# Substitutions in an antibody Fv against a bacterial DUF4406 protein

The target is a bacterial DUF4406 domain-containing protein, and the sequence used here may represent just one domain of it.

Target sequence: MGGCKIKERIYISGAITGTFDYIDRFAKAQKRLEEQGYSVINPVSVNSAMPNDTSYEEYMEMAFTMLGMCGSIYMLSGWEKSCGANREYGYALAKDKIIIMEEAE

The site in question covers the loop from Ile16 to Asp21, the helix from Tyr22 to Glu35, and a neighbouring stretch of helix and loop from Asn42 to Tyr59.

The binder is an antibody Fv with this starting sequence: VH: EVQLVESGGGLVQPGGSLRLSCAASGFTSRFAIIHWVRQAPGKGLEWVSAISLFGDLTYYADSVKGRFTISRDNSKNTLYLQMNSLRAEDTAVYYCARYALVSPTTYLIEYVWGQGTLVTVSS VL: DIQMTQSPSSLSASVGDRVTITCQASQDIRDYLNWYQQKPGKAPKLLIYDATRLQTGVPSRFSGSGSGTDFTFTISSLQPEDIATYYCQQSDGYPRTFGQGTKVEIK

The predicted pose of the binder on its target:
Amino acid sequence: MGGCKIKERIYISGAITGTFDYIDRFAKAQKRLEEQGYSVINPVSVNSAMPNDTSYEEYMEMAFTMLGMCGSIYMLSGWEKSCGANREYGYALAKDKIIIMEEAE
Amino acid sequence: EVQLVESGGGLVQPGGSLRLSCAASGFTSRFAIIHWVRQAPGKGLEWVSAISLFGDLTYYADSVKGRFTISRDNSKNTLYLQMNSLRAEDTAVYYCARYALVSPTTYLIEYVWGQGTLVTVSS
Amino acid sequence: DIQMTQSPSSLSASVGDRVTITCQASQDIRDYLNWYQQKPGKAPKLLIYDATRLQTGVPSRFSGSGSGTDFTFTISSLQPEDIATYYCQQSDGYPRTFGQGTKVEIK
């Protein structure tokens, strides 16, 4: 019999600044990953509670803390054009996180 | 719950200017996509403009490009539309619309429209 | 620009009837399609987003289906309060574009 099953924790990374579709893209990714059995950290959801004067670098500090809690990172398609997502990708490489790429449509 | 209130509409002569405001009340996050949409009397809906999270990306319908400027003040939860060089065909009710994820624990997406503000461009 | 062709332009149906409205996009918009209800003198109200997802607080008699270029909006049992004009709107690209609208009346 299995004992308590611990879900793999996964961080969603992708373009937010300079886009108009990130709310939908992150929400759909979260639902899909949860259906696959992941425990998801979605930075759009978490960051939505922050004060409106939160800086870009403060969001990045939070992002690295959240990503540090995860064994995996999920890279939304188009992430290559995002400075924030590239920083998260570099962190994930340096910390040997499991990197999963969204298939391009 | 989020509520949006547009203001700044009125009667203006062709070639004139108006500044529309859209104030958000209730709990609001700057993690929102905010749009201006207009509706000429008796006509369908026409998208006008959108602005990204930090205002670093703006988009305009061709019919208003170069004449309208969208901006946002996240500290006041307020969206603006500066309308210059107004024409008779700009006569419409102007709505703002806000699209945002409202909870970190749910997938609820809030898509809220204001009640609109009438702009009449007439000599 | 992505053109949205909506049909019919108007319809009349009896209370309890199933109502179907279609919307066709000029290119593949995946599932990025919204349906709005607008009652006379009121702002539009979102009913369906991402082609099939029901907005919070919207009665379950409203539904949407489709993906790619062909989309359908359905009212399973028309009610008197459903008298309105209905619009589809693509959210895949900019500029955002709307269908021409469908006026729904009770006969």
């Amino acid at each position: 019999m299995g004992g308590c099953k611990i879900k793999e924790r996964i961080y969603i990374s992708g373009a937010i600044t300079g886009t108009f579709d990130y709310i939908d893209r992150f929400a759909k990714a979260q639902k899909r990953l949860e259906e696959q059995g992941y425990s998801v950290i979605n930075p759009v959801s978490v960051n939505s509670a922050m004060p409106n004067d939160t800086s870009y670098e403060e969001y990045m500090e939070m992002a690295f803390t959240m990503l540090g809690m995860c064994g995996s990172i999920y890279m939304l398609s188009g992430w290559e054009k995002s400075c924030g997502a590239n920083r998260e990708y570099g962190y994930a490489l340096a910390k040997d996180k499991i990197i999963i790429m969204e298939e391009a449509e | 719950e989020v509520q949006l209130v547009e203001s700044g509409g009125g009667l203006v002569q062709p070639g004139g200017s108006l500044r529309l405001s859209c104030a958000a009340s209730g709990f609001t996050s700057r993690f929102a996509i905010i749009h201006w949409v207009r509706q000429a009397p008796g006509k369908g809906l026409e998208w006008v403009s959108a602005i990204s999270l930090f205002g670093d990306l703006t988009y305009y319908a061709d019919s208003v490009k170069g004449r309208f400027t969208i901006s946002r003040d996240n500290s006041k939860n307020t969206l603006y539309l500066q309308m210059n060089s107004l024409r008779a065909e700009d006569t419409a009710v102007y709505y703002c619309a806000r699209y945002a994820l409202v909870s970190p624990t749910t997938y609820l997406i809030e898509y809220v429209w204001g009640q609109g503000t009438l702009v009449t461009v007439s000599s | 620009d992505i053109q949205m062709t909506q049909s019919p332009s108007s319809l009349s149906a009896s209370v309890g009837d199933r109502v179907t409205i279609t919307c066709q996009a000029s290119q593949d918009i995946r599932d990025y399609l919204n349906w709005y209800q607008q009652k006379p003198g009121k702002a539009p109200k979102l009913l369906i987003y991402d082609a099939t997802r029901l907005q919070t607080g919207v009665p379950s008699r409203f539904s949407g289906s489709g993906s790619g270029t062909d989309f359908t909006f359905t009212i399973s049992s028309l009610q008197p309060e459903d008298i309105a004009t209905y619009y589809c709107q693509q959210s895949d690209g900019y500029p955002r574009t709307f269908g021409q609208g469908t006026k729904v009346e009770i006969k």

Binder residues are labelled VH or VL and numbered sequentially along each chain, without an antibody numbering scheme. All structures and effects here come from computation, not from experiment. Each variant is built on the current lead, initially the starting design.

## 1. VH Ser29Ala and Ala50Met

This variant removes a hydroxyl in CDR-H1 and lengthens a side chain in CDR-H2. The starting design has no reliable binding mode, so the original residues have no assignable partners. The pair is predicted to be deleterious and is dropped. The variant cannot be placed reliably either, which leaves the cause unknown.

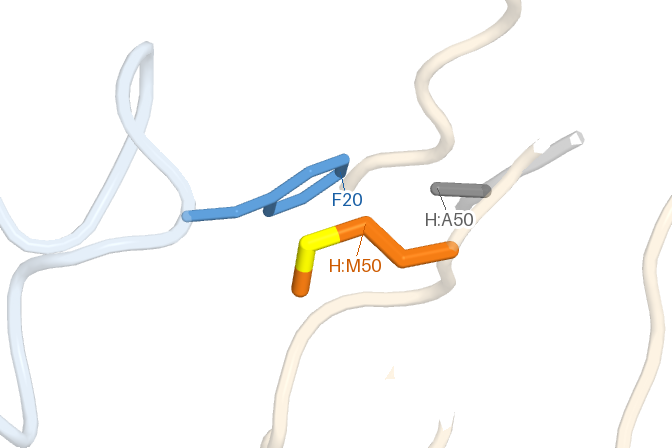
VH Ala50Met near target Phe20, with the old side chain in gray, the new one in orange and the target in blue. Dashes in these pictures mark polar contacts in a single prediction; the text goes by what most predictions agree on, which may be fewer bonds.

## 2. VH Phe27Tyr and Leu53Val

A CDR-H1 ring gains a hydroxyl, and a CDR-H2 leucine becomes a shorter, beta-branched residue. The variant is predicted to bind worse than the start, which remains the current lead. Its orientation on the target is too uncertain to suggest why.

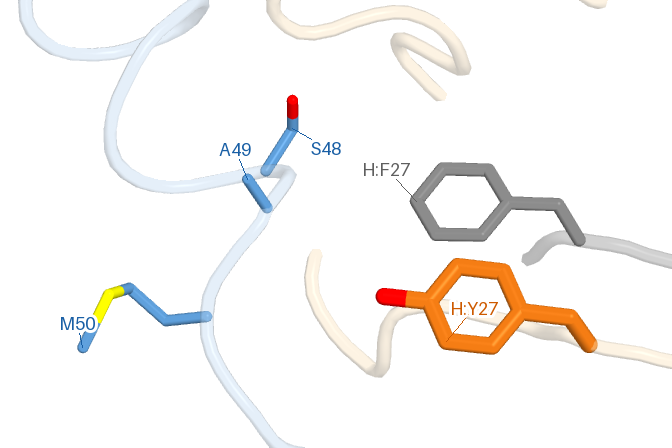
VH Phe27Tyr with target Ser48, Ala49 and Met50.

## 3. VH Ser29Asp and Leu101Gly, VL Arg53Thr

These substitutions add negative charge to CDR-H1, strip a hydrophobic side chain from CDR-H3 and remove positive charge from CDR-L2. Together they are predicted to destabilize the complex, and none is kept. Without dependable contacts, charge effects cannot be separated from lost packing or added flexibility.

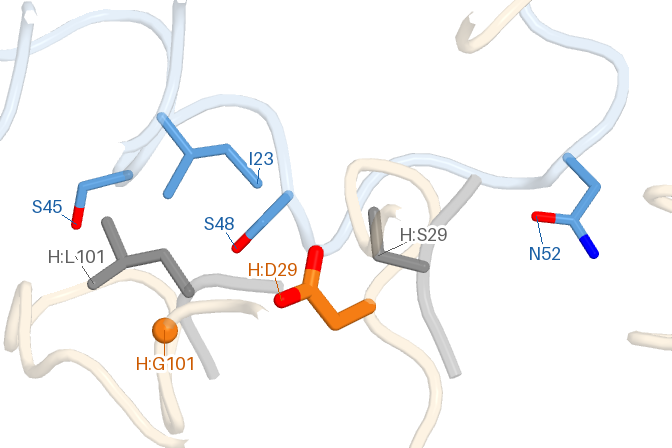
VH Leu101Gly and Ser29Asp with target Ile23, Ser45, Ser48 and Asn52.

## 4. VH Tyr99Phe and Pro104Ile, VL Tyr32Thr

CDR-H3 gives up a hydroxyl and the backbone restraint of a proline, while CDR-L1 trades an aromatic ring for a small polar group. Binding is predicted to be weaker, so the starting design stays. Neither model is certain enough to support a structural explanation.

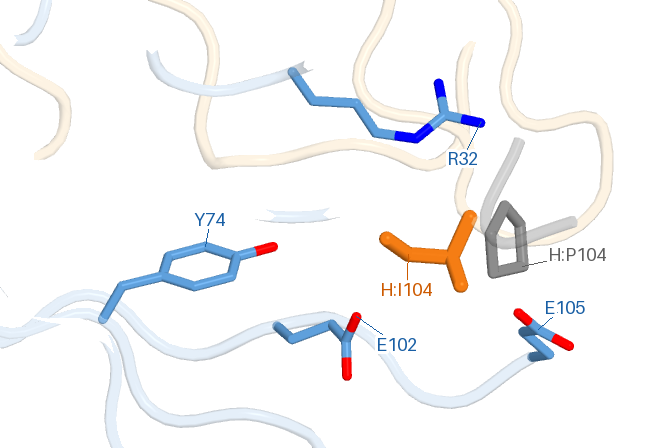
VH Pro104Ile, with the old binder superimposed on the new pose, beside target Arg32, Tyr74, Glu102 and Glu105.

## 5. VH Phe31Ile and Ser103Asn

An aliphatic branch replaces a flat ring in CDR-H1, and an amide replaces a hydroxyl in CDR-H3. This combination is predicted to be deleterious and is set aside. The binding mode remains unresolved, and either substitution could be responsible.

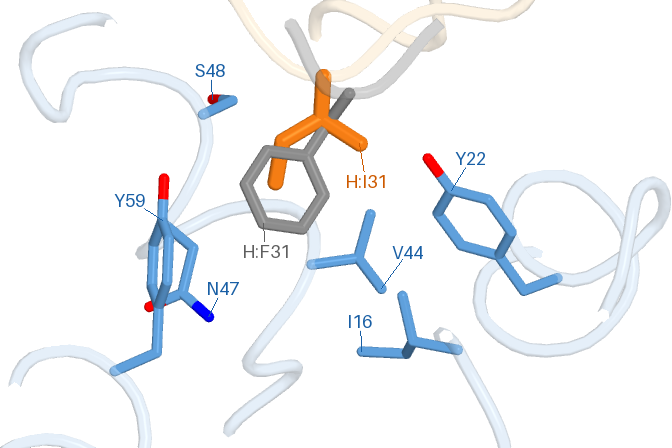
VH Phe31Ile among target Ile16, Tyr22, Val44, Asn47, Ser48 and Tyr59.

## 6. VH Pro104Ile, VL Tyr94Ala

Here the CDR-H3 proline substitution accompanies removal of a ring from CDR-L3. The variant is predicted to bind worse and is discarded, still without a trustworthy placement. Both variants carrying VH Ile104 fare poorly, which may mean that proline helps shape the loop, but neither tests it alone.

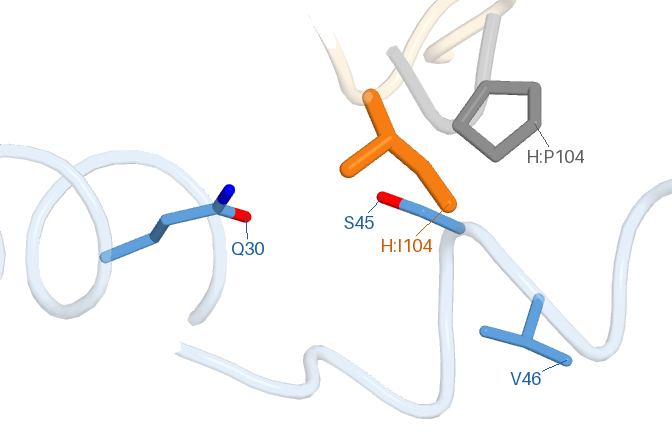
VH Pro104Ile with target Gln30, Ser45 and Val46.

## 7. VH Thr28Met and Ser52Asn

Two small hydroxyl residues with undefined partners change, to methionine in CDR-H1 and asparagine in CDR-H2. The variant is predicted to bind far better and becomes the current lead.

An interface can now be described. VH Asn52 hydrogen-bonds to the backbone of target Thr19 and rests against Phe20, while VH Met28 makes a backbone hydrogen bond to the target's own Asn52. An amide suits the exposed peptide groups of a loop and may help settle the Fv there, although the two substitutions are not tested separately.

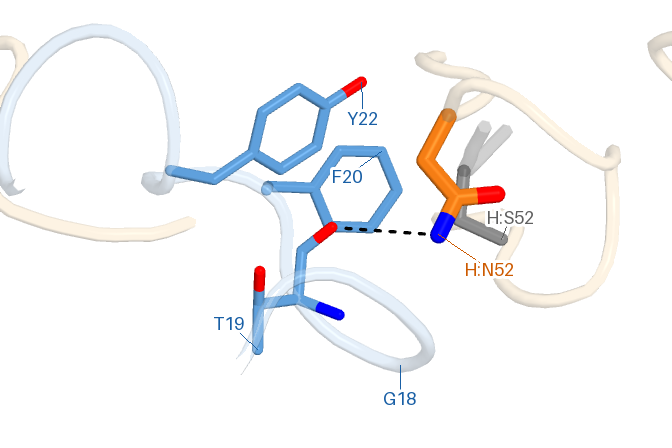
VH Ser52Asn with target Gly18, Thr19, Phe20 and Tyr22.

## 8. VH Phe54Ile, Gly55Asp and Ser103Gly

In CDR-H2, VH Phe54 only grazes target Thr17 and Tyr59. Its neighbour VH Gly55 has no lasting contact, nor does VH Ser103 in CDR-H3. Replacing all three is predicted to stabilize the complex greatly, and this variant takes over as the current lead.

VH Ile54 packs against target Ile16, and VH Asp55 lies against Thr17 and hydrogen-bonds to the Gly18 backbone. VH Gly103 just brushes target Ser45. VH Asn52 and VL Tyr94 gain hydrogen bonds to the target backbone at Ile16 and Phe20, respectively. A backbone hydrogen bond to target Tyr22 now comes from VH Ala32 instead of VH Phe31 and Leu53, and that leucine also leaves target Ile16. A closer fit between CDR-H2 and the target loop is the likely benefit.

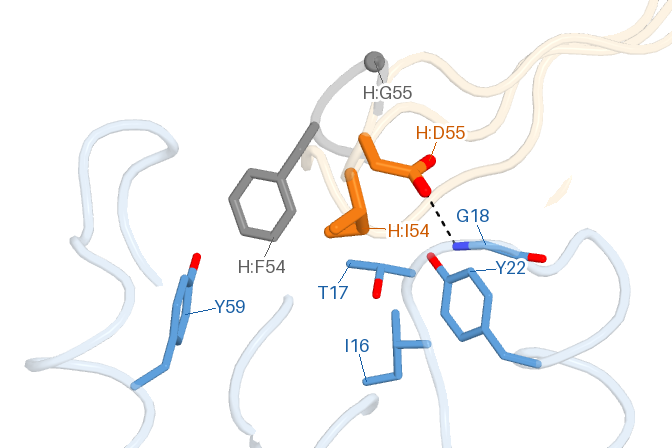
VH Phe54Ile and Gly55Asp with target Ile16, Thr17, Gly18, Tyr22 and Tyr59.

## 9. VH Asp55Tyr, VL Tyr94His

VH Asp55 contacts target Thr17 and Gly18, while VL Tyr94 leans on target Phe20 and bonds to its backbone. With both replaced, the Fv is predicted to bind far more weakly, so the current lead stands.

VH Tyr55 packs against target Ile16 and Thr17 and hydrogen-bonds to the latter, and some packing appears elsewhere. However, the hydrogen bonds to the target backbone at Ile16, Gly18 and Phe20 disappear, as do the VH Ala32 bond to Tyr22 and the VH Ile54 contact with Ile16. The bulky new tyrosine may push CDR-H2 out of position, though the histidine could also contribute.

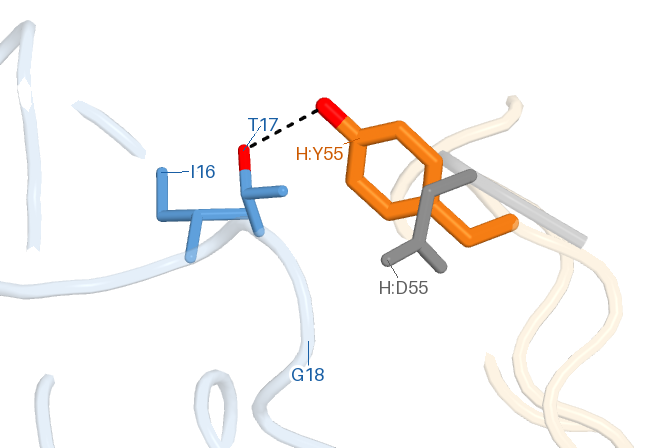
VH Asp55Tyr with target Ile16, Thr17 and Gly18.

## 10. VH Ser29Ala and Leu57Ile, VL Tyr32Phe

VH Ser29 touches target Ser48 and hydrogen-bonds to its backbone. VH Leu57 in CDR-H2 covers target Gly18 and Phe20, and VL Tyr32 lies against Lys28. The set is predicted to be deleterious and is not carried forward.

Each new residue keeps its packing partners, but the hydrogen bond to target Ser48 is lost, along with a salt bridge from VL Asp50 to target Lys28. These polar losses plausibly explain the cost of such conservative substitutions.

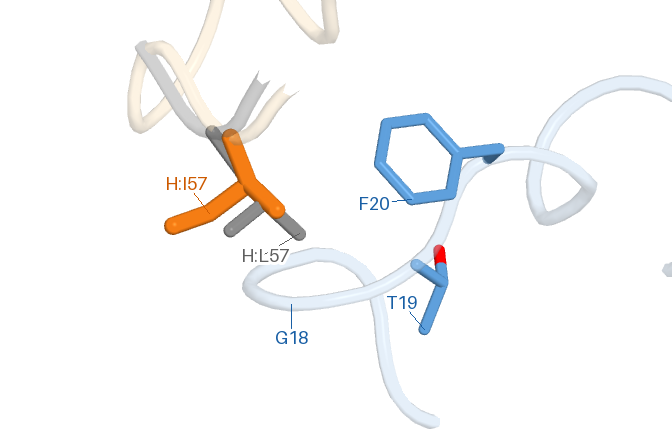
VH Leu57Ile with target Gly18, Thr19 and Phe20.

## 11. VH Thr106Pro, VL Tyr94His

VH Thr106 in CDR-H3 has no persistent partner, whereas VL Tyr94 engages target Phe20. The pair is predicted to be roughly neutral, leaving the current lead in place.

VH Pro106 stays out of the interface, and VL His94 keeps the packing but not the hydrogen bond. That bond therefore looks dispensable, which points to VH Asp55Tyr as the main liability in variant 9.

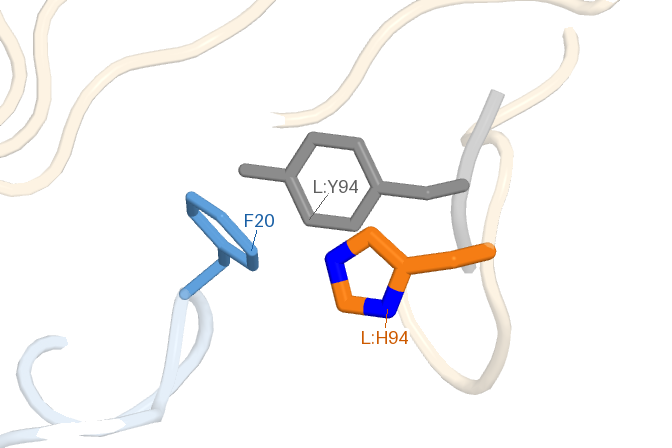
VL Tyr94His beside target Phe20.

## 12. VH Ala32Ser, VL Tyr94Trp

VH Ala32 in CDR-H1 makes a backbone hydrogen bond to target Tyr22, and VL Tyr94 sits against Phe20, bonded to its backbone. The variant is predicted to bind more tightly and becomes the current lead.

VL Trp94 spans target Phe20 and Asp21 and hydrogen-bonds to Asp21, while VH Ser32 only skims Tyr22 and Ile23. VL Arg96 gains a salt bridge to target Asp21, and VH Phe31 and Leu57 add packing against target Ile16 and Thr19, respectively. The indole offers a broad face and an NH donor, but the gain may equally come from these surrounding adjustments.

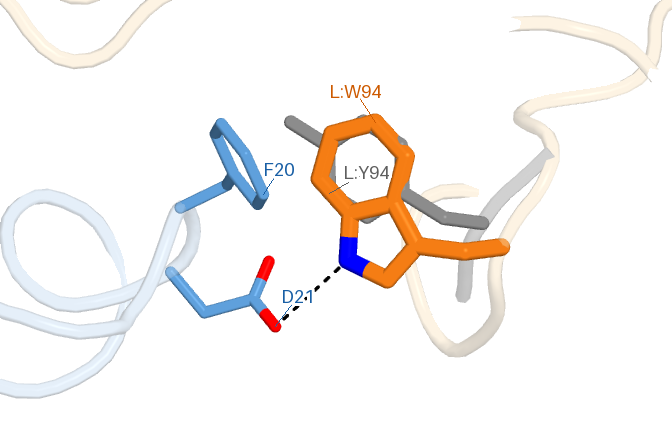
VL Tyr94Trp with target Phe20 and Asp21.

## 13. VH Asn52Thr and Ala100Thr, VL Trp94Tyr

VH Asn52 bonds to the target backbone at Ile16 and Thr19, VH Ala100 in CDR-H3 lightly touches Ile23, and VL Trp94 covers Phe20 and Asp21. The predicted effect is about neutral, and the substitutions are not adopted.

The hydrogen bonds from VH 52 and VL 94 vanish, but VH Thr52 packs against target Phe20 and Tyr22, and VL Tyr94 still covers Phe20 and Asp21. VH Thr100 remains marginal. Nearby shifts, including a backbone hydrogen bond from VH Phe31 to target Tyr22, may compensate. Neither the asparagine nor the tryptophan appears indispensable in this setting.

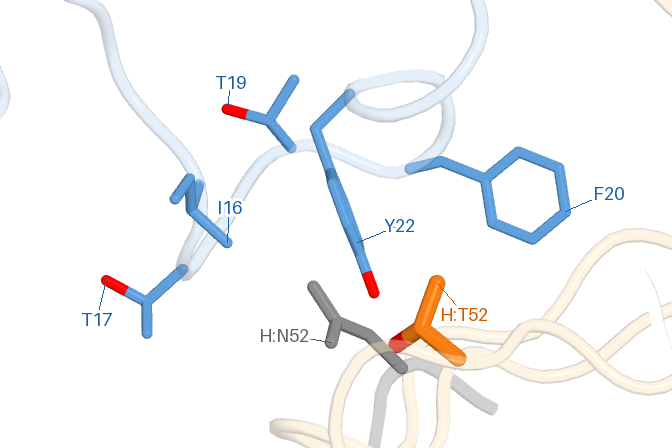
VH Asn52Thr with target Ile16, Thr17, Thr19, Phe20 and Tyr22.

## 14. VH Thr58Tyr, VL Tyr49Trp

VH Thr58 in CDR-H2 scarcely reaches target Phe20, and framework residue VL Tyr49 makes only glancing contact with Lys31. The variant is predicted to bind about as well as the current lead, which is retained.

VH Tyr58 stays peripheral, while VL Trp49 packs against target Ala27 and Lys31. This and other gains may be offset by VH Ile54 losing its packing against target Ile16.

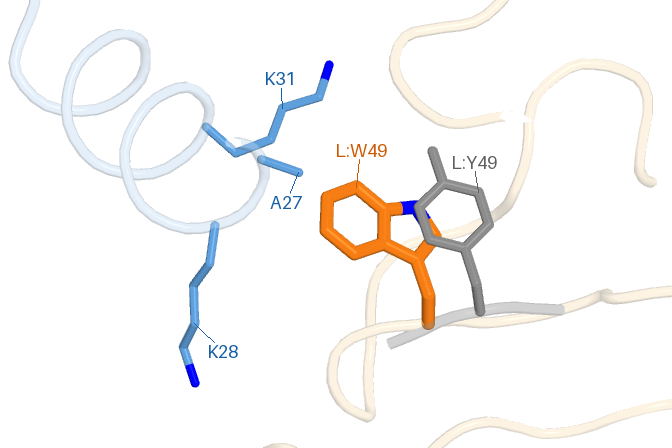
VL Tyr49Trp with target Ala27, Lys28 and Lys31.

## 15. VL Arg30His and Arg53Gly

VL Arg30 in CDR-L1 forms a salt bridge with target Glu105. VL Arg53 pairs with target Glu35 but also lies against the positively charged Lys31. Replacing both is predicted to be essentially neutral, so the current lead is unchanged.

Neither new residue holds a contact. Salt bridges at an interface rim often contribute little, and relief of the repulsion from target Lys31 may balance their loss.

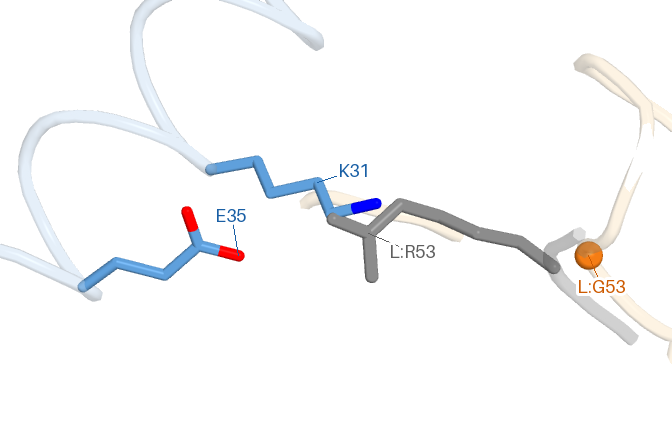
VL Arg53Gly with target Lys31 and Glu35.

## What this target wants from a binder

The best design is variant 12, which is predicted to bind far better than the start and has a confidently modelled interface. It carries VH Thr28Met, Ala32Ser, Ser52Asn, Phe54Ile, Gly55Asp and Ser103Gly, plus VL Tyr94Trp.

Final sequence: VH: EVQLVESGGGLVQPGGSLRLSCAASGFMSRFSIIHWVRQAPGKGLEWVSAINLIDDLTYYADSVKGRFTISRDNSKNTLYLQMNSLRAEDTAVYYCARYALVGPTTYLIEYVWGQGTLVTVSS VL: DIQMTQSPSSLSASVGDRVTITCQASQDIRDYLNWYQQKPGKAPKLLIYDATRLQTGVPSRFSGSGSGTDFTFTISSLQPEDIATYYCQQSDGWPRTFGQGTKVEIK

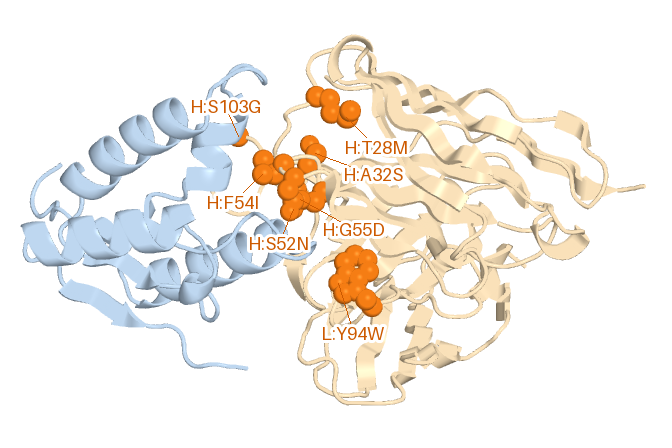
The final complex, with the target in pale blue, the binder in pale orange and side chains that differ from the start as orange spheres.

No substitution is tested alone, so preferences at single positions are inferences. Above all, the predictions favor a close fit to the target loop from Ile16 to Asp21. CDR-H2 provides it with a compact polar residue at VH 52 (asparagine or threonine), an aliphatic one at VH 54 and aspartate at VH 55. Target Phe20 is surrounded by VH Ile33, Ala50, Leu57 and Tyr59 and an aromatic residue at VL 94, where tryptophan belongs to the best combination but smaller rings are tolerated.

On one side, the models favor a hydroxyl at VH 29 for the target Ser48 backbone, with VH Phe31 packed nearby. On the other, they favor complementary charges, with VL Asp31 and Asp50 facing target Lys28, and VL Arg96 facing target Asp21 and Asp24.

The predictions argue against a bulky ring at VH 55 and against giving up the polar contacts to target Ser48 and Lys28. They are largely indifferent to the substitutions tried at VH 58, 100 and 106 and to losing the outlying salt bridges of VL Arg30 and Arg53.